Mutations in a nanobody designed against EACC1

The target is the effector-associated constant component EACC1 from an unclassified Streptomyces.

Target sequence: MRVTLQIDGDSTEGDVRSLFEWLLLDRTIRREVRVEMTSSSLPLPGQQGAPLDLVSLVLGSGISAGSLGVSIASWRATRPQKPTITVERADGSKVTITGATRDEAQHLIEQLLEE

Starting nanobody, numbered sequentially along the chain: QVQLVESGGGLVQAGGSLRLSCAASGRSFSSLLFAWFRQAPGKEREFVAAVSPESQTKYADSVKGRFTISRDNAKNTVFLQMNSLKPEDTAVYYCAALDLSRLRVDYDDFDYWGQGTQVTVSS

Predicted starting complex, target first:
């Protein structure tokens, strides 16, 4: 299953790298998930690359929606200014997390990934 | 590449403390994610703690609240402070590193491993 996490905030590229590093701290994620930082847009003419604003995930069969939801929500809770995260499945289903508590964010992400 | 050398292991009584060090040599210290693993005789190697380039941390449930991982980028060194040690913490402790300078990680294990340092906790 492919999932994209779009990060929206004051330091988007810093938050993208922080989330990338956070996910790779988790052994289950390292074994069961391919993690990639990428951009939602093409570079502008003359630009040497588009800003990184996405974390792209390819989920293996051994990762649960709950454990991934916990990891992402816990990361967001550590940020001084909680970034807006849009979680999107390959089929176009998505949830945007803006003002949610840690537990609310975890639940929303888990619900999206289970469906 | 990167070489990792652990030190600070030894014999300590239950309830005591030890601080392990992992000296990293080579390039790219600032882009490395570090972890401590441990292996007791007859058991599989298990995760203990990890620290990211941004100094984010994660701990195994069995050590959470007792162990602290940290890194000193100026000294190219990673530490594991182990407090309230139990006989169950007896193991060879290994430092490992994963290079995060790349944009994608594909189902990887750690790139570099130290030789290990013995920790023995007596009751």
């Amino acid at each position: 299953m492919r999932v994209t996490l779009q990060i929206d905030g004051d330091s988007t590229e810093g938050d993208v790298r922080s989330l990338f590093e956070w996910l790779l701290l988790d052994r289950t994620i390292r074994r069961e998930v391919r993690v990639e930082m990428t951009s939602s847009s093409l570079p502008l003419p003359g630009q040497q690359g588009a800003p990184l604003d996405l974390v792209s995930l390819v989920l293996g069969s051994g990762i649960s929606a709950g454990s991934l939801g916990v990891s992402i929500a816990s990361w967001r809770a550590t940020r001084p200014q909680k970034p807006t995260i849009t979680v999107e499945r390959a089929d176009g289903s998505k949830v945007t997390i803006t003002g949610a508590t840690r537990d609310e964010a975890q639940h929303l992400i888990e619900q999206l990934l289970e469906e | 590449q990167v070489q990792l050398v652990e030190s600070g292991g030894g014999l300590v009584q239950a309830g005591g403390s030890l601080r392990l060090s992992c000296a990293a040599s080579g390039r790219s210290f600032s882009s490395l994610l570090f972890a401590w693993f441990r292996q007791a005789p007859g058991k599989e190697r298990e995760f203990v703690a990890a620290v990211s380039p941004e100094s984010q941390t994660k701990y195994a449930d069995s050590v959470k609240g007792r162990f602290t991982i940290s890194r000193d980028n100026a000294k190219n060194t990673v530490f594991l402070q182990m407090n309230s040690l139990k006989p169950e913490d007896t193991a060879v402790y290994y430092c490992a590193a994963l290079d995060l300078s790349r944009l994608r990680v594909d189902y990887d294990d750690f790139d570099y491993w130290g030789q290990g340092t013995q920790v023995t906790v007596s009751s």

Nothing here is measured at the bench: structures and effects on binding alike are a model's predictions.

The first design carries L103K, in CDR3, and is predicted to bind worse than the starting nanobody. Leu103 makes a backbone hydrogen bond with the target's Met37, whereas the lysine version finds no reliable pose. Added positive charge may be unwelcome on this arginine-rich target, though no contact confirms that. The starting sequence remains the running best.

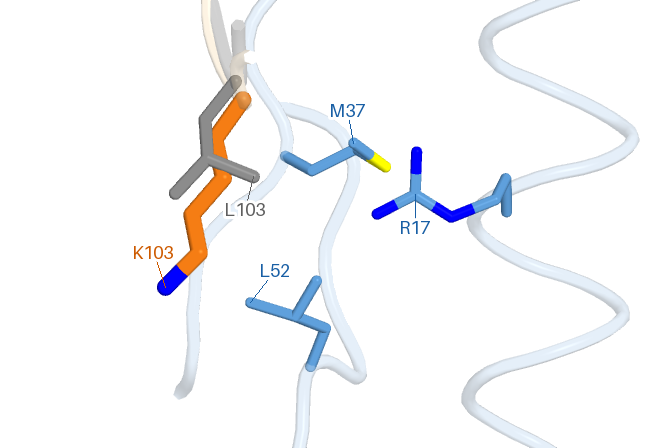
L103K near target Arg17, Met37 and Leu52, with the old side chain gray, the new one orange and target residues blue. Throughout, dashed lines are the polar contacts of just the one model drawn; only those that persist from model to model count as bonds in the text.

L33N, in CDR1, comes out far behind in the prediction. Leu33 rests against Leu24 and Leu25 on a target helix, and with asparagine the nanobody cannot be placed with confidence. A polar amide is probably a poor partner for that hydrophobic patch, and leucine stays.

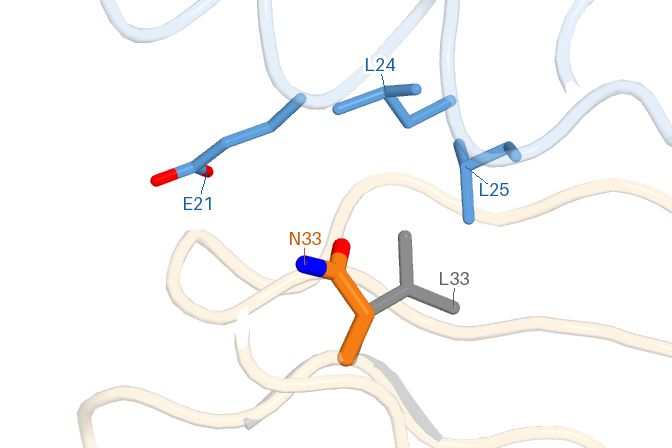
L33N laid onto the earlier design's pose, with target Glu21, Leu24 and Leu25.

Y107G, in CDR3, is predicted to strengthen binding. Tyr107 lies across the target's Glu32, Val33 and Arg34. Glycine gives up that packing and takes over a backbone hydrogen bond to target Arg30 from the binder's Asp108, which now forms a salt bridge with target Arg27. Removing the ring seems to let the loop settle more favorably. This design becomes the running best.

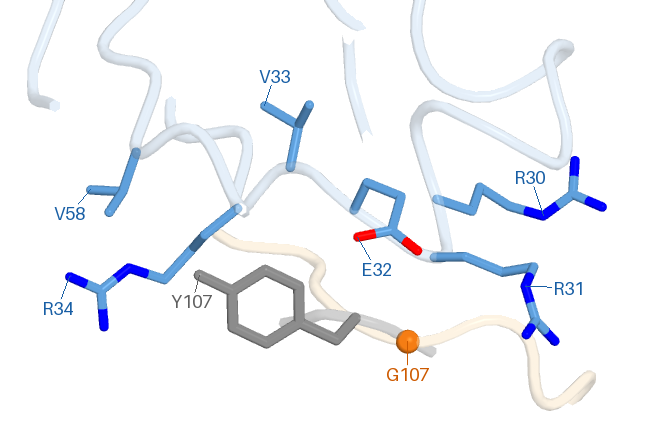
Y107G with target residues Arg30 through Arg34 and Val58.

E54L, in CDR2, is expected to enhance affinity greatly. Glu54 hydrogen-bonds to the target's Ser18 and pairs with its Arg79, but also sits close to the like charge of target Glu21. Leucine keeps the backbone hydrogen bond to Glu21 and nestles against target Arg17, Ser18 and Glu21. The binder's Ser52 gains packing and a hydrogen bond with Glu21, and its Gln56 gains a hydrogen bond to Ser18. Relief of repulsion, together with a good fit, probably outweighs the lost salt bridge. Leu54 is carried forward with Gly107.

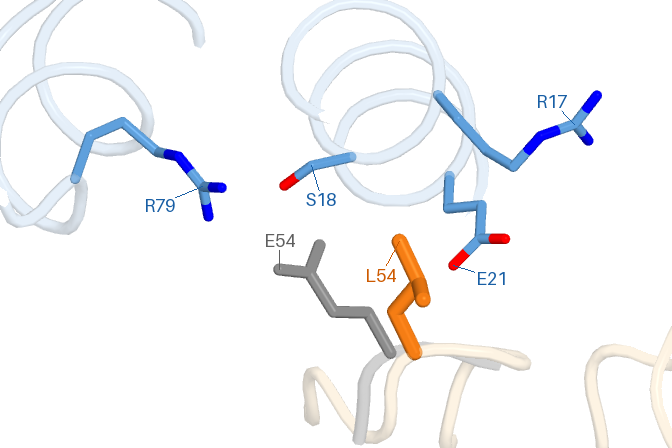
E54L among target Arg17, Ser18, Glu21 and Arg79.

With L103P, predicted binding is about the same as for the running best. Leu103 touches target Met37 and bonds to its backbone; proline, which has no amide hydrogen to donate, holds no lasting contact. The binder's Arg104 also loses target Glu36, and its Val105 loses target Leu24 and the backbone bond to Val35. The contacts do not explain why these losses cost so little. The mutation is not kept.

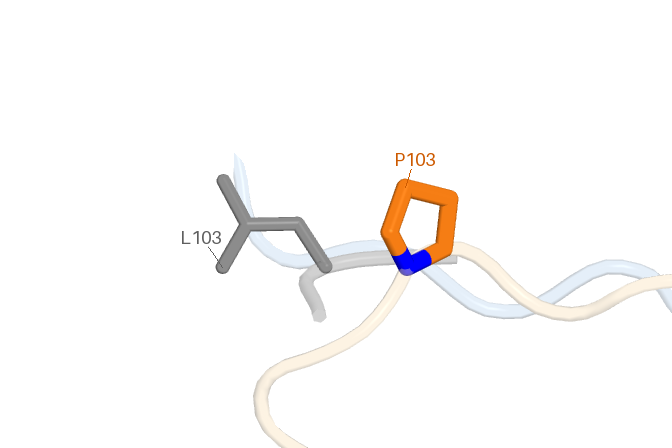
L103P with the old binder laid onto the new pose and no target residue close enough to draw.

L103E comes out level in the prediction. Glutamate gives up leucine's contacts with target Met37 without finding a steady partner. The backbone bond from binder Val105 to target Val35 also goes, as does a salt bridge from binder Asp108 to target Arg30. Since proline and glutamate are tolerated, lysine's setback more likely reflects its charge than the loss of leucine. Leu103 stays.

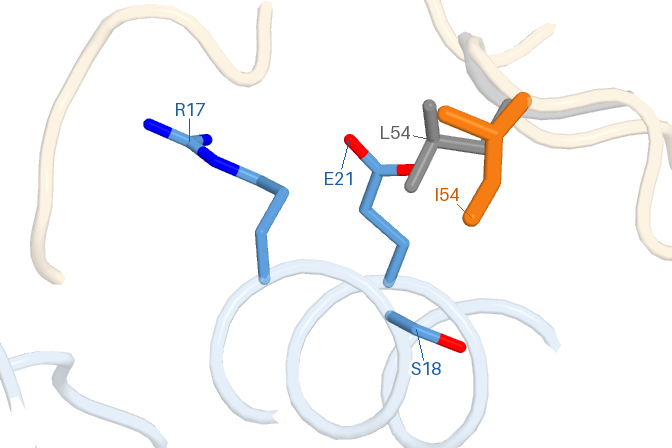
L103E near target Arg34, with the old binder laid onto the new pose.

The L54I design underperforms the running best in silico by a wide margin. Isoleucine retains the backbone hydrogen bond to target Glu21 and the contact with Ser18, but loses leucine's packing against Arg17 and Glu21. Because the two side chains are isomers, shape is the likely cause: branching next to the backbone seems to fit this helix surface poorly.

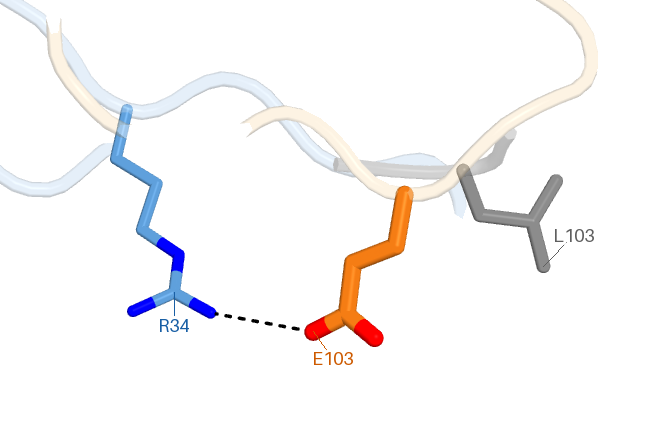
L54I beside target Arg17, Ser18 and Glu21.

L54P is predicted to weaken binding sharply. Where leucine covers the target's Arg17, Ser18 and Glu21, the proline design yields no trustworthy pose. Proline restricts the backbone and removes its amide hydrogen, so it may distort CDR2 and break the backbone bond to Glu21. Leu54 is retained.

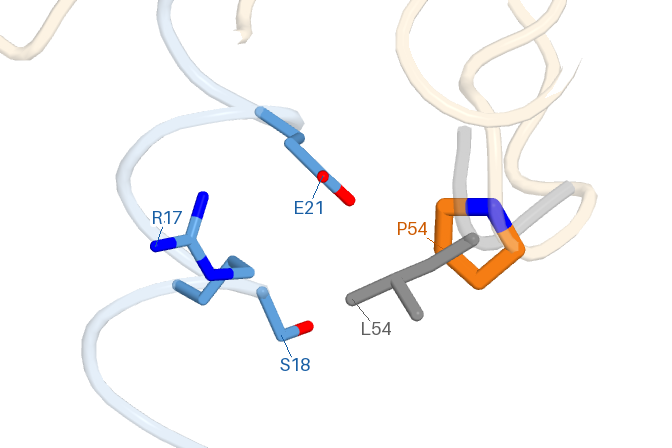
L54P with target Arg17, Ser18 and Glu21.

Q56W, also in CDR2, comes out far behind in the prediction. Gln56 hydrogen-bonds to the side chain and backbone of target Ser18 while leaning on Trp22. No dependable pose emerges with tryptophan, whose bulky ring presumably cannot reproduce the bonds of the glutamine amide.

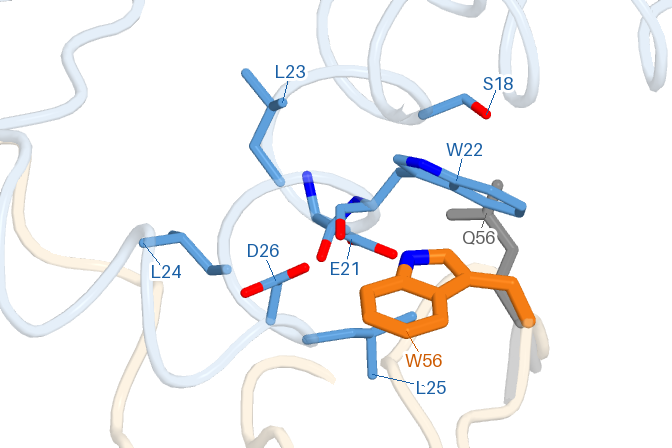
Q56W laid onto the earlier design's pose, with target Ser18 and Glu21 through Asp26.

F110Y, in CDR3, outperforms the running best in silico. Phe110 rests against target Arg30, while tyrosine, with its added hydroxyl, hydrogen-bonds to it. The surroundings adjust: binder Asp108 trades its salt bridge with Arg30 for packing, Gly107 bonds to that arginine's side chain instead of its backbone, and framework Phe37 meets target Arg27. Binder Leu100 loses target Phe20. The new hydrogen bond plausibly drives the gain, and Tyr110 joins Leu54 and Gly107 in the running best.

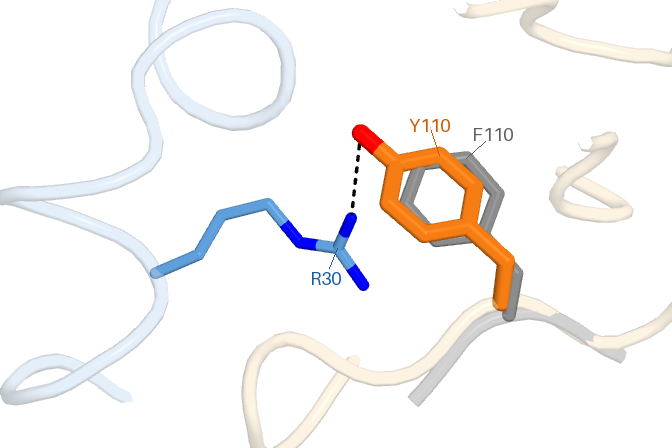
F110Y beside target Arg30.

R104F, in CDR3, leaves expected affinity essentially unchanged. Arg104 lies on Arg34 and Glu36 of a target strand, close to the like charge of Arg34. Phenylalanine covers the same residues without that repulsion, which suggests that charge matters little here on balance. Arg104 is kept.

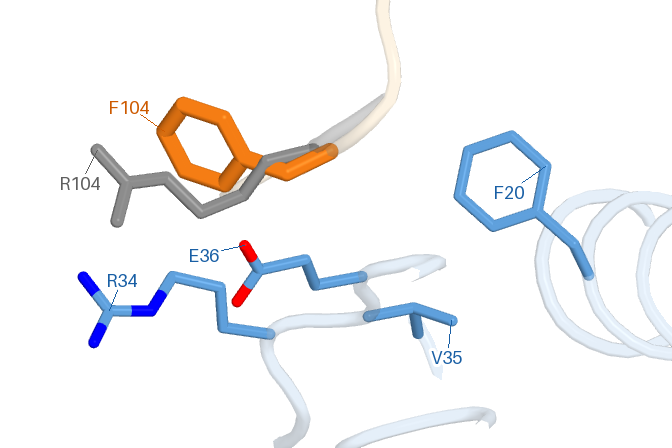
R104F with target Phe20, Arg34, Val35 and Glu36.

The T57V design, altered in CDR2, is predicted to bind about as well as the running best. Threonine and valine both merely graze target Leu25, so exchanging a hydroxyl for a methyl group probably has little to act on. The mutation is not carried forward.

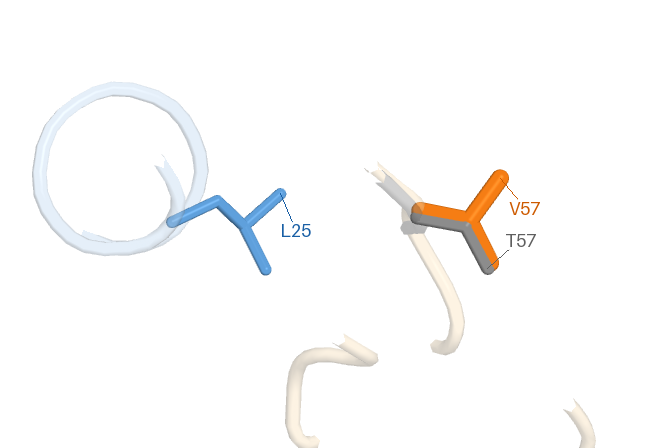
T57V near target Leu25.

L98E, in CDR3, is expected to reduce affinity. Leu98 only brushes target Arg30, and glutamate forms a salt bridge with it. However, the binder's Tyr110 loses its hydrogen bond to Arg30, Asp108 loses its packing there, and Leu100 loses a backbone bond to target Arg17. The new charge pair appears to compete for an arginine that is already well engaged.

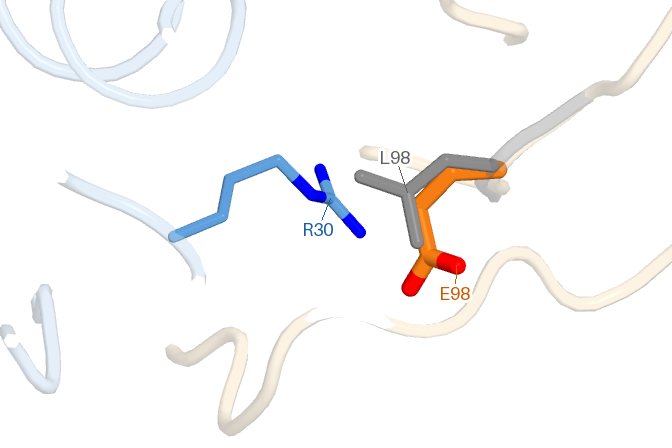
L98E next to target Arg30.

With G107L, the design comes out behind in the prediction. Leucine replaces glycine's backbone bond to target Arg30 with packing on Glu32, Val33 and Arg34, much like the original tyrosine. Binder Val105 gains target Phe20, but Asp108 loses its contact with Arg30 and its salt bridge with target Arg31, and Tyr110 loses its hydrogen bond. Both bulky residues tried here trail glycine, probably because they keep the loop from its preferred fit around Arg30.

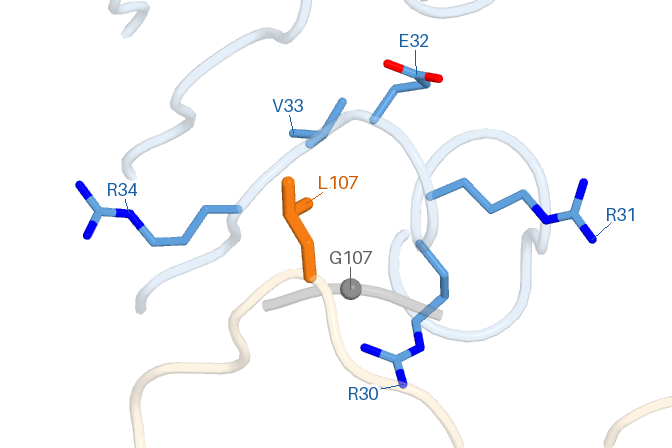
G107L with target residues Arg30 through Arg34.

The L33F design is predicted to bind far worse. Phenylalanine still touches target Leu24 and Leu25, but binder Ser52 loses Leu25, and binder Leu100 shifts onto target Phe20 at the expense of Glu21 and its backbone bond to Arg17. The ring seems to crowd its neighbors. Taken with the asparagine result, this suggests that the site needs both hydrophobicity and moderate size.

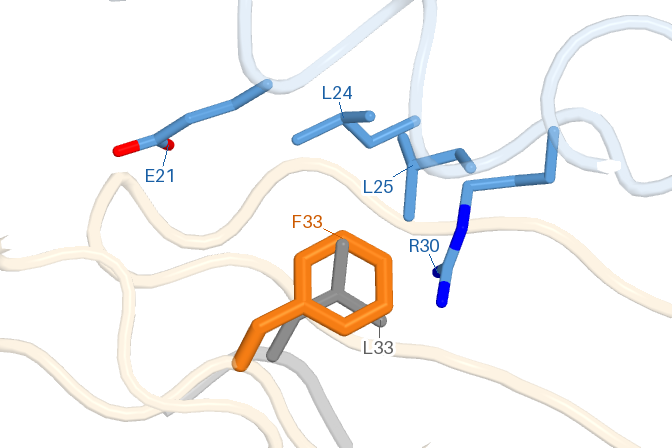
L33F among target Glu21, Leu24, Leu25 and Arg30.

L100W, in CDR3, underperforms heavily in silico. Leu100 sits against target Glu21 and Leu24, with its backbone bonded to Arg17; tryptophan contacts Phe20 and Glu21 instead. Losses spread across the interface, separating binder Leu33 from target Leu24 and binder Phe37 from target Arg27, and breaking the backbone bond between binder Leu103 and target Met37. The indole may wedge the surfaces apart.

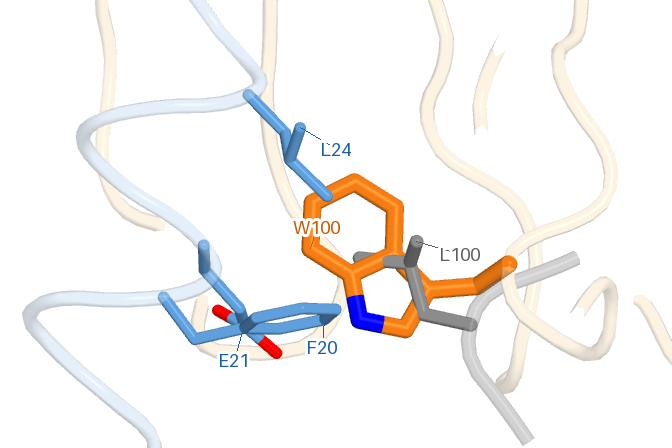
L100W with target Phe20, Glu21 and Leu24.

Q56R is predicted to weaken binding greatly. In the running best, Gln56 hydrogen-bonds to target Ser18 and Arg79 and packs against Ser18 and Trp22. Arginine keeps only the Trp22 contact. The binder's Leu54 and Leu100 both lose target Arg17, although Leu100 picks up Phe20. As with tryptophan, loss of the amide's bonds is the likely cause, perhaps compounded here by positive charge near Arg79.

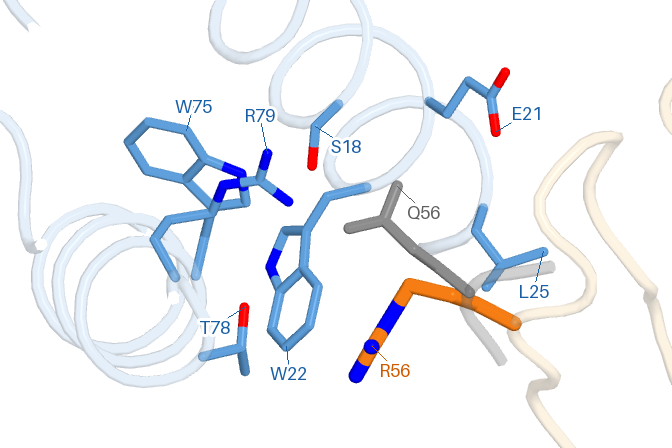
Q56R with surrounding target residues, including Ser18, Trp22 and Arg79.

The best design overall combines E54L, Y107G and F110Y. It is predicted to bind far better than the starting nanobody, and its interface is modelled with confidence.

Final sequence: QVQLVESGGGLVQAGGSLRLSCAASGRSFSSLLFAWFRQAPGKEREFVAAVSPLSQTKYADSVKGRFTISRDNAKNTVFLQMNSLKPEDTAVYYCAALDLSRLRVDGDDYDYWGQGTQVTVSS

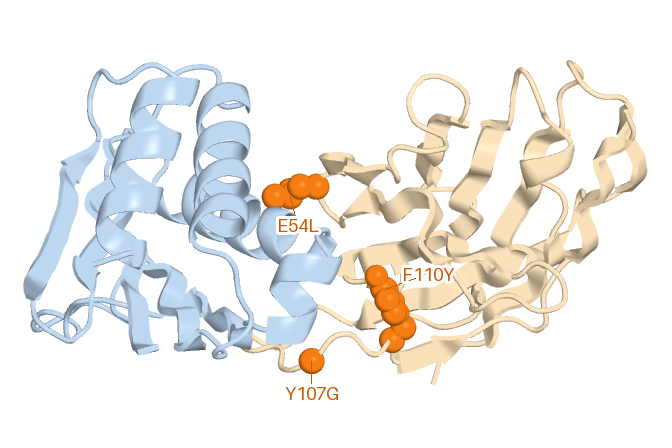
The whole final complex, with the target pale blue, the binder pale orange and side chains that differ from the start as orange spheres.

The predictions favor a binder that covers the target helix from Arg17 to Leu25 with closely fitting, medium-sized side chains. That means leucine at binder positions 33, 54 and 100, and glutamine at 56 to bond with target Ser18 and Arg79. Binder Ser52 and Lys58, which are never varied, add polar contacts to target Glu21 and Asp26. Around target Arg30, the preference is for glycine at binder position 107 and a hydrogen-bonding tyrosine at 110, with Asp108 pairing with the target's Arg27 and Arg31. Binder residues 103 to 106 follow the target strand from Arg34 to Met37; positions 103 and 104 there, like the peripheral 57, accept some substitutions without predicted gain.

The predictions argue against large side chains at binder positions 33, 56, 100 and 107, asparagine at 33, lysine at 103, and glutamate, isoleucine or proline at 54. They also disfavor an added salt bridge, such as the one from Glu98, that displaces the existing partners of target Arg30.